User: What surface of the target does this binder cover?

Model: It covers a helical face of a nucleotidyltransferase from the Patescibacteria group, where hydrophobic side chains lie among charged and polar ones. All structures and binding effects here come from computation, not from laboratory measurement.

User: These are the starting sequences.

Target: MSKLEALFQQFQKAVARLKDVLEQEKNEYIRDSAIQRFEFTFDLSWKLIKTFLEENRGVICASPKGCFREAYAQSVLDYDEGWIEMTDTRNKTAHIYREELADEIYSKLSVYLNLFNELIEKLEKLSEN

Binder, a 63-residue minibinder that carries every change and serves as the first reference: DEDEEEDEEEEALYEFVKEYIEEYLAENEDSNDPDLRTLRSYYNRFGDDPDTLVAIYLIFFDD

Folding the sequences together gives this model.
Amino acid sequence: MSKLEALFQQFQKAVARLKDVLEQEKNEYIRDSAIQRFEFTFDLSWKLIKTFLEENRGVICASPKGCFREAYAQSVLDYDEGWIEMTDTRNKTAHIYREELADEIYSKLSVYLNLFNELIEKLEKLSEN
Amino acid sequence: DEDEEEDEEEEALYEFVKEYIEEYLAENEDSNDPDLRTLRSYYNRFGDDPDTLVAIYLIFFDD
Repeated sequence: MSKLEALFQQFQKAVARLKDVLEQEKNEYIRDSAIQRFEFTFDLSWKLIKTFLEENRGVICASPKGCFREAYAQSVLDYDEGWIEMTDTRNKTAHIYREELADEIYSKLSVYLNLFNELIEKLEKLSEN
Repeated sequence: DEDEEEDEEEEALYEFVKEYIEEYLAENEDSNDPDLRTLRSYYNRFGDDPDTLVAIYLIFFDD
């Protein structure tokens, strides 16, 4: 199994797990689990994009925001400021020391889930060719 | 034949990755680095799943 295939399979699993937890009734345990699943899913998303760009476009990127910008330039992603905002949200998860911050992050996760699903669809279409 | 060889190589990769991550976490046991806390959380949640553990290694240690 190639590195790209491994990352893509794990990303699909992570997205499914994030979707599942977001379908549950909110409480602090569900919220905290959803944030943890978001962290893992996000980390996979930009490593997946980085690997895809290197193998299929011959382009190197070295940071989440850099990879999302390059993915847009290479037509791997549609334009959406949400990818850049998601990076800022991910950085905040390292320092959640307030319930209000955790609730704020949680409230954004459904929108981020849509972006992750769009990435899956885009990569599936690109692999068909 | 080929399946046995690939299984041995995958098992060796899993064992290498597992030992690498465990040693790294042990060497940094007292660190408050947010990246280390994230790695520990992922390892605690997924460390017994070989495919996931390799993905964790790729996230943190492979550029």

What does aspartate in place of Thr52 do to the interaction?

Model: It tightens the predicted interaction. Thr52, on the binder's third helix, rests against the target's Phe40. Aspartate keeps that contact and adds salt bridges to the target's Arg17 and Arg37, so a negative charge appears to suit this spot. This mutant becomes the reference.

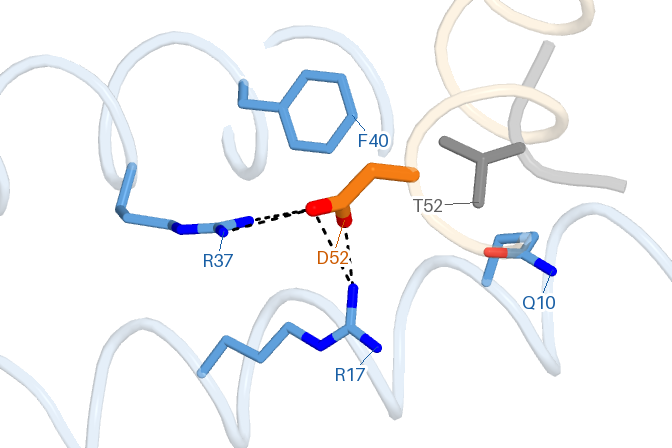
Aspartate (orange) replaces the binder's Thr52 (gray) near target residues Gln10, Arg17, Arg37 and Phe40 (blue). Here and below, any dashes link polar atoms that lie close in one sampled model; the text counts only contacts that most of the models share.

User: What do leucine in place of Glu10, alanine in place of Arg45 and alanine in place of Asp62 do to affinity?

Model: They raise predicted affinity, and all three are carried forward. Binder position 10 stays clear of the target. Arg45 gives up its hydrogen bond to the target's Gln36, which the binder's Ser41 now engages. Ala62 loses salt bridges to the target's Lys3 and Lys47 but keeps a backbone hydrogen bond to Lys3. These contacts don't explain the gain, and no single change can claim it.

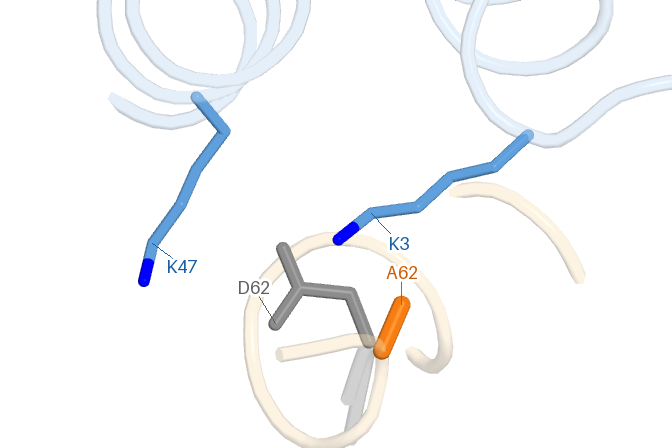
Alanine in place of Asp62, with the target's Lys3 and Lys47.

User: With valine in place of Ile56, is the mutant a tighter or looser binder than the reference?

Model: Looser, by prediction, so Ile56 stays. Both side chains reach from the third helix to the target's Phe40, but valine is a carbon shorter and probably covers the ring less fully.

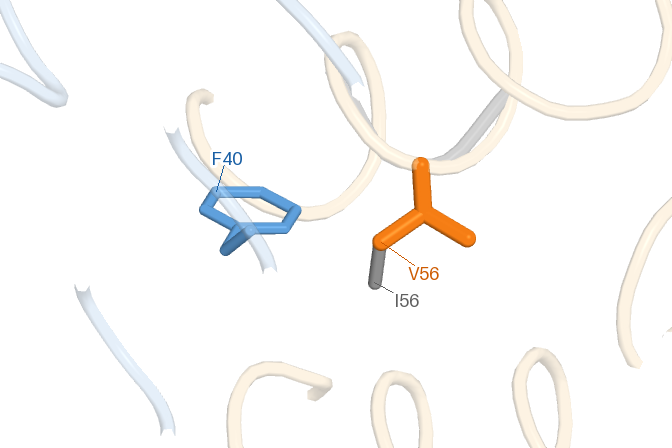
Valine in place of Ile56, with the target's Phe40.

User: Imagine a mutant differing only by glutamate in place of Ala62. How would its affinity compare?

Model: It is predicted to be lower, and alanine is kept. Glutamate, in the binder's tail, lies against the target's Lys3 but forms no salt bridge, and the backbone hydrogen bond disappears. That loss may be the cost.

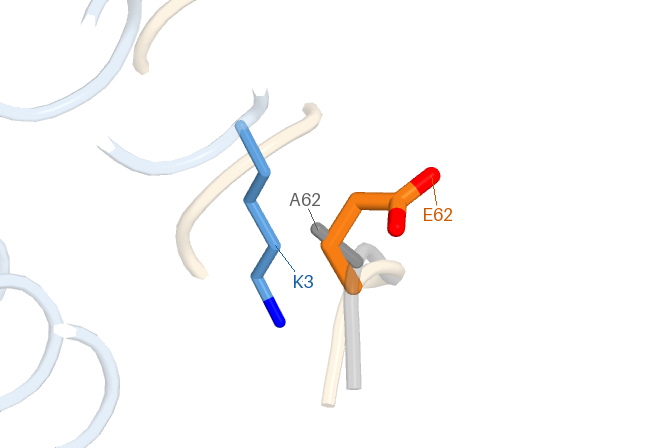
Glutamate in place of Ala62, with the target's Lys3.

User: In what direction, if any, does arginine in place of Asp7 move binding?

Model: Predicted binding stays put, and so does the reference. Neither residue at this first-helix position has a lasting contact with the target, which likely explains why reversing the charge matters so little.

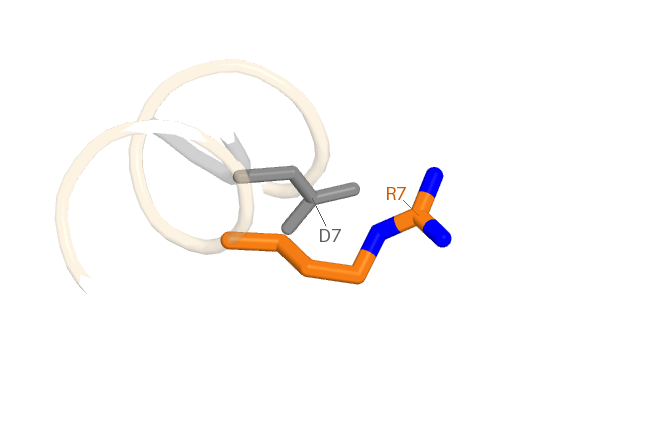
Arginine in place of Asp7, with no target residue close enough to draw.

User: What happens to the interaction with leucine in place of Ala55 and methionine in place of Ile59?

Model: The modelled interaction loosens greatly, and both changes are dropped. In the reference, Ala55 nestles among the target's Gln10, Phe40 and Leu44, while Ile59, a helical turn along, meets its Phe40, Asp43, Leu44 and Lys47. The mutant cannot be placed reliably on the target. Leucine may be too bulky, though methionine could also contribute.

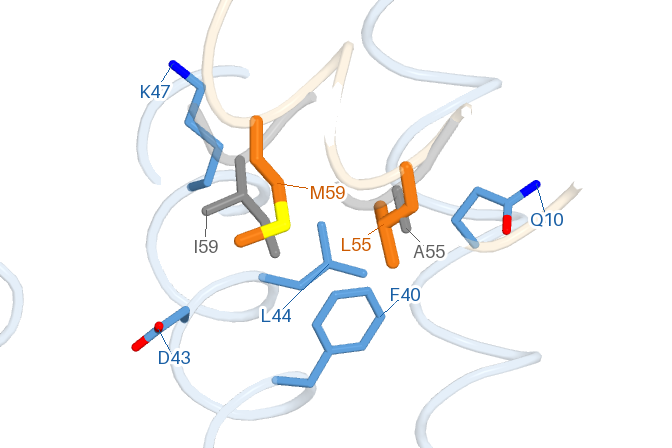
Methionine in place of Ile59 and leucine in place of Ala55, with the target's Gln10, Phe40, Asp43, Leu44 and Lys47.

User: How does affinity respond to proline in place of Asp1, serine in place of Glu2 and glutamate in place of Pro34?

Model: Computed affinity holds steady, so none is adopted. The binder's first two positions stay away from the target, and Glu34, on the second helix, only grazes the target's Ala94.

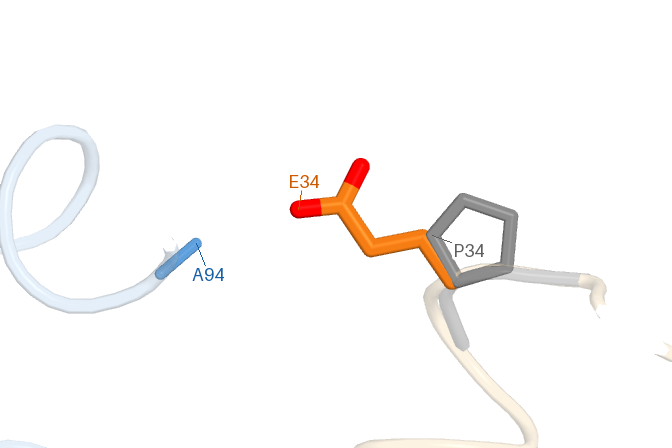
Glutamate in place of Pro34, with the target's Ala94.

User: Is binding tighter or looser with aspartate in place of both Ser31 and Asn32?

Model: Neither; predicted affinity about matches the reference, which stands. This loop between the first two helices has no steady hold on the target before or after, so the new charges find no partner there.

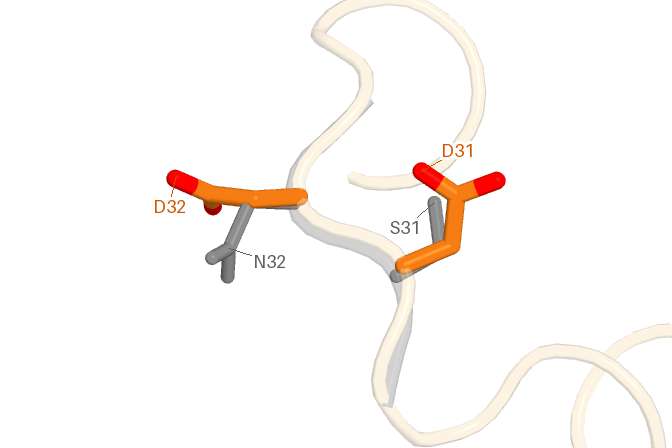
Aspartates in place of Ser31 and Asn32, with no target residue within drawing range.

User: Suppose the only change is glycine in place of Asp30. How does affinity compare?

Model: It is expected to be comparable, and Asp30 stays. This position is in the same loop, and neither residue engages the target. Elsewhere the binder's Tyr42 settles against the target's Asp43, without evident benefit.

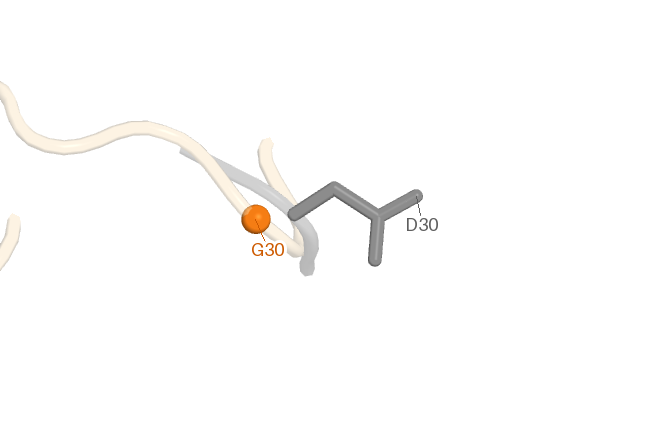
Glycine in place of Asp30, with no target residue near enough to show.

User: Which way does binding move with isoleucine in place of Ser41, asparagine in place of Asp49 and methionine in place of Asp51?

Model: Sharply downward in the prediction, so the reference stands. Ser41 loses its hydrogen bond to the target's Gln36. Asp49 and Asp51 lose their salt bridges to the target's Arg17 and Lys13, respectively, and the replacements hardly reach the surface. The binder's Phe46 and Asp52 also let go of the target's Arg37. Removing two acids from a positive patch is a plausible cause, though the changes aren't separated.

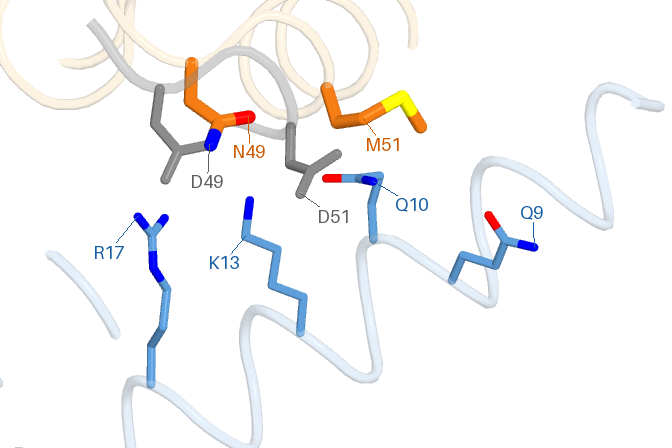
Methionine in place of Asp51 and asparagine in place of Asp49, with the target's Gln9, Gln10, Lys13 and Arg17.

User: What does arginine in place of Glu8 do to the interaction?

Model: Nothing notable; the modelled interaction holds, and Glu8 is retained. Like its neighbour on the first helix, this position has no regular target partner with either charge.

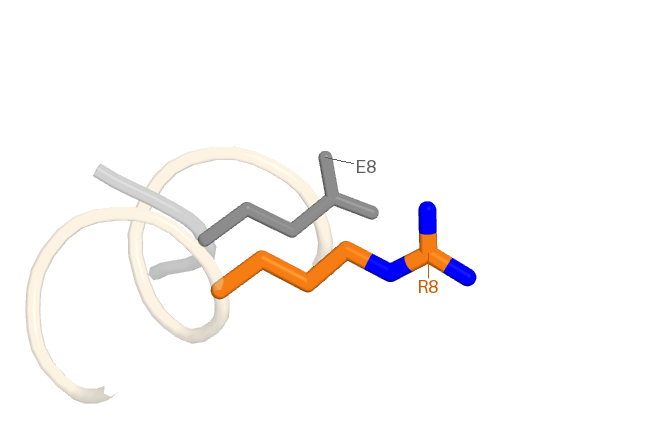
Arginine in place of Glu8, with no target residue close enough to draw.

User: What do leucine in place of Phe46, leucine in place of Ala55 and arginine in place of Ile56 do to affinity?

Model: They lower predicted affinity steeply, and none is kept. All three original residues touch the target's Phe40, and Phe46, on the second helix, also meets its Gln36 and Arg37. No dependable bound arrangement emerges for the mutant. A lost ring, added bulk and a positive charge near the target's arginines could each be responsible.

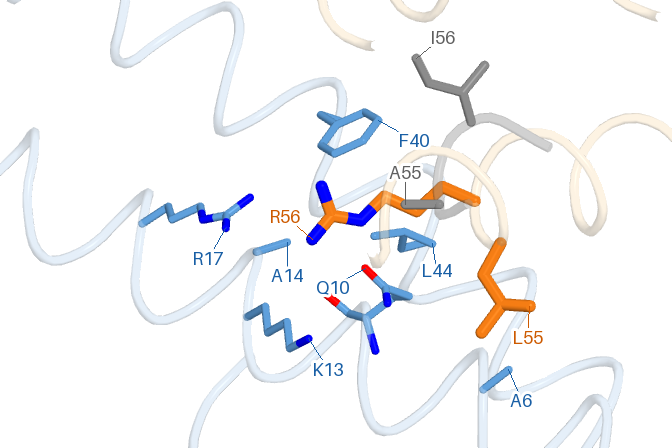
Leucine in place of Ala55 and arginine in place of Ile56, laid onto the reference's pose, with the target's Ala6, Gln10, Lys13, Ala14, Arg17, Phe40 and Leu44.

User: Does glutamate in place of Ala26 make a tighter or looser binder?

Model: Neither, as modelled, and the reference is unchanged. Both residues sit on the first helix, out of steady contact with the target.

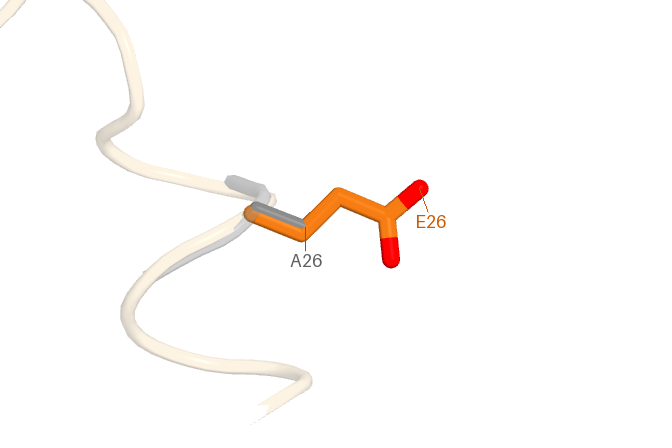
Glutamate in place of Ala26, with no target residue within drawing range.

User: Imagine glycine in place of Asp30, lysine in place of Asn44 and isoleucine in place of Ala55. How would affinity compare?

Model: It is predicted to be far lower, so all three are set aside. Gly30 is harmless alone, and binder position 44 makes no lasting target contact either way. Isoleucine meets the same target residues as alanine, Gln10, Phe40 and Leu44, but its branched side chain may hold the helices apart. That makes it the likeliest cause, although an effect of lysine remains possible.

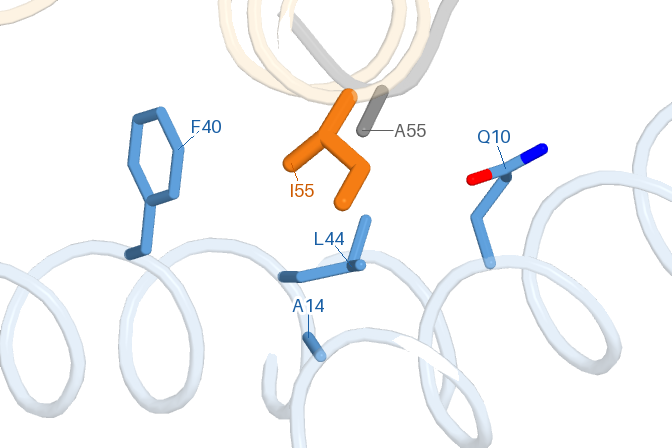
Isoleucine in place of Ala55, with the target's Gln10, Ala14, Phe40 and Leu44.

User: Where does valine in place of Phe46 take binding?

Model: Far downward, by prediction, and Phe46 stays. Its ring spans the target's Gln36, Arg37 and Phe40, whereas the valine mutant has no convincing placement. This lone change suggests that a short, branched side chain cannot replace that broad aromatic surface.

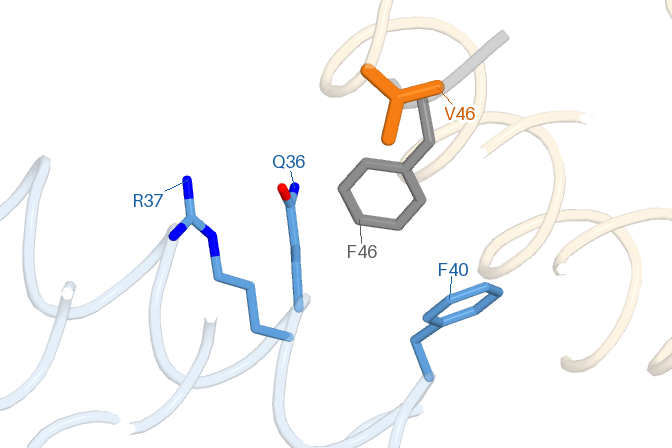
Valine in place of Phe46, with the target's Gln36, Arg37 and Phe40.

User: What do asparagine in place of Ser41 and glutamate in place of Asp52 do to the interaction?

Model: They tighten the computed interaction, and this mutant becomes the reference. Asn41 only brushes the target's Gln36, so serine's hydrogen bond seems dispensable. Glu52 leaves the target's Phe40 but keeps both salt bridges, to Arg17 and Arg37, and now lies along Arg17. Its extra reach may help, though this pair alone can't settle the credit.

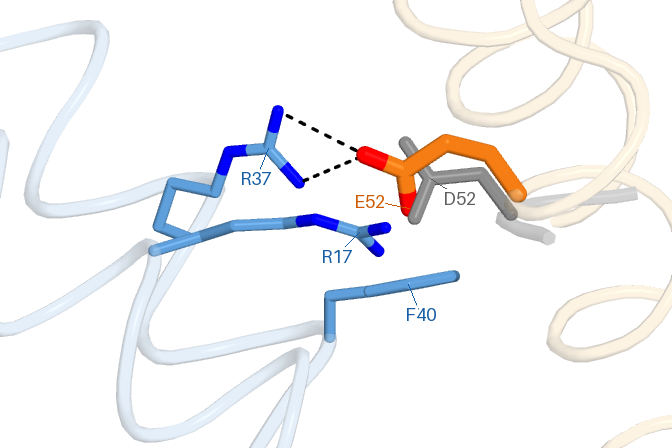
Glutamate in place of Asp52, with the target's Arg17, Arg37 and Phe40.

User: What does asparagine in place of Ala55 do to affinity?

Model: It cuts predicted affinity severely, so alanine remains. The snug fit against the target's Gln10, Phe40 and Leu44 gives way to an uncertain placement. Asparagine is polar, and leucine and isoleucine are hydrophobic, but all are larger than alanine and all appear in much poorer mutants. Lack of room is the simplest inference.

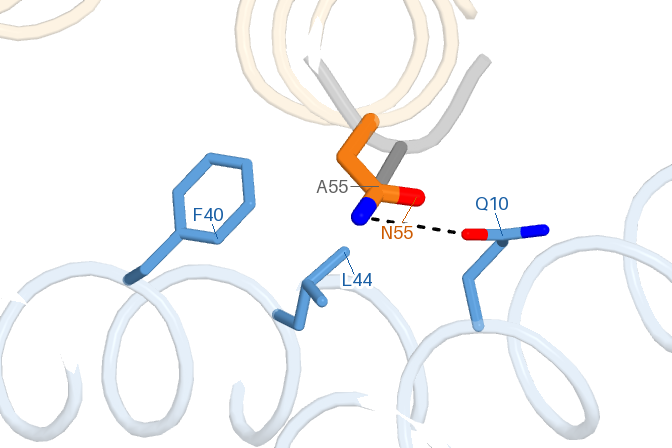
Asparagine in place of Ala55, with the target's Gln10, Phe40 and Leu44.

User: Is the binder tighter or looser with leucine in place of both Phe46 and Ile56?

Model: Much looser in the prediction, and neither change is kept. Both original residues press on the target's Phe40, and the mutant finds no trustworthy position. Either change could be responsible, but since both are hydrophobic, shape seems to matter as well as greasiness.

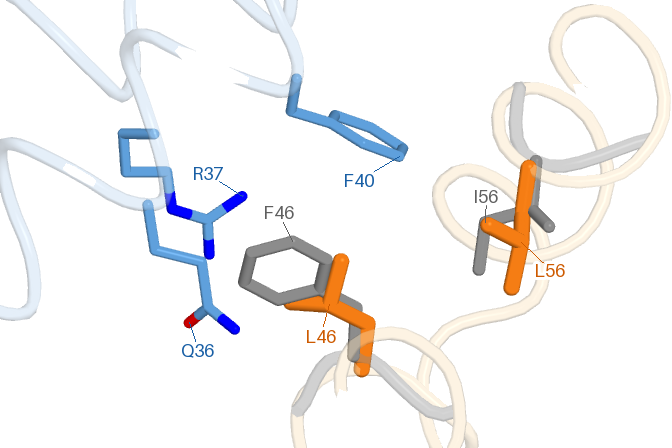
Leucines in place of Phe46 and Ile56, with the target's Gln36, Arg37 and Phe40.

User: Imagine glutamate in place of Pro34 and aspartate in place of Glu52. How would affinity compare?

Model: Lower predicted affinity, so the reference holds. Glu34 again just skims the target's Ala94. Asp52 keeps the salt bridges and regains the target's Phe40, but no longer lies along Arg17. Since Glu34 appears earlier in a neutral mutant, the shorter acid is the likelier cause.

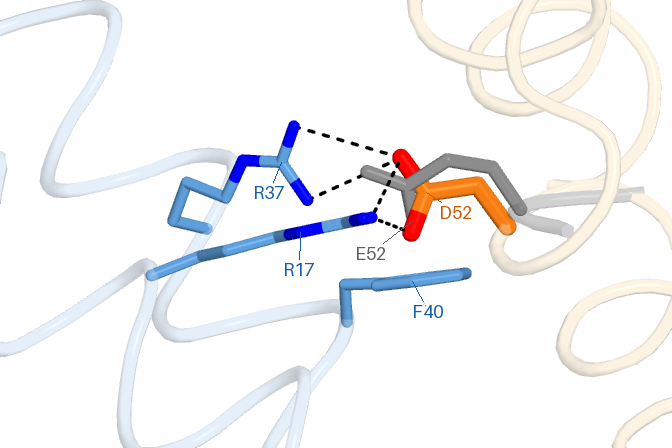
Aspartate in place of Glu52, with the target's Arg17, Arg37 and Phe40.

User: Which design is best overall?

Model: The reference carrying Leu10, Asn41, Ala45, Glu52 and Ala62. It is predicted to bind far better than the starting design, with a confidently modelled interface.

Its sequence is: DEDEEEDEELEALYEFVKEYIEEYLAENEDSNDPDLRTLRNYYNAFGDDPDELVAIYLIFFAD

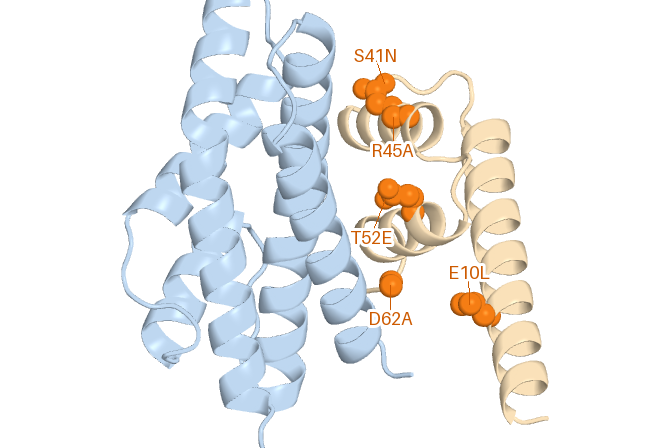
The whole complex, with the target pale blue, the binder pale orange and side chains that differ from the start as orange spheres.

User: What does this target want from a binder?

Model: The predictions favor a close fit around the target's Phe40, using the binder's aromatic Phe46, small Ala55 and hydrophobic Ile56. The binder's Tyr42, Leu58 and Ile59 extend that surface, with Tyr42 also hydrogen bonding to the target's Asp43 and Arg90, though none of these three is tested alone.

Beside this core, they favor acids facing the target's Lys13, Arg17 and Arg37, notably the binder's Asp51 and Glu52. In the binder's tail, alanine is preferred to glutamate at position 62, where the backbone bonds to the target's Lys3. The first helix and the loop after it tolerate the charge changes tried.

The predictions argue against enlarging the binder's Ala55, shrinking Phe46 or Ile56, and stripping away the acids that face the target's positive patch.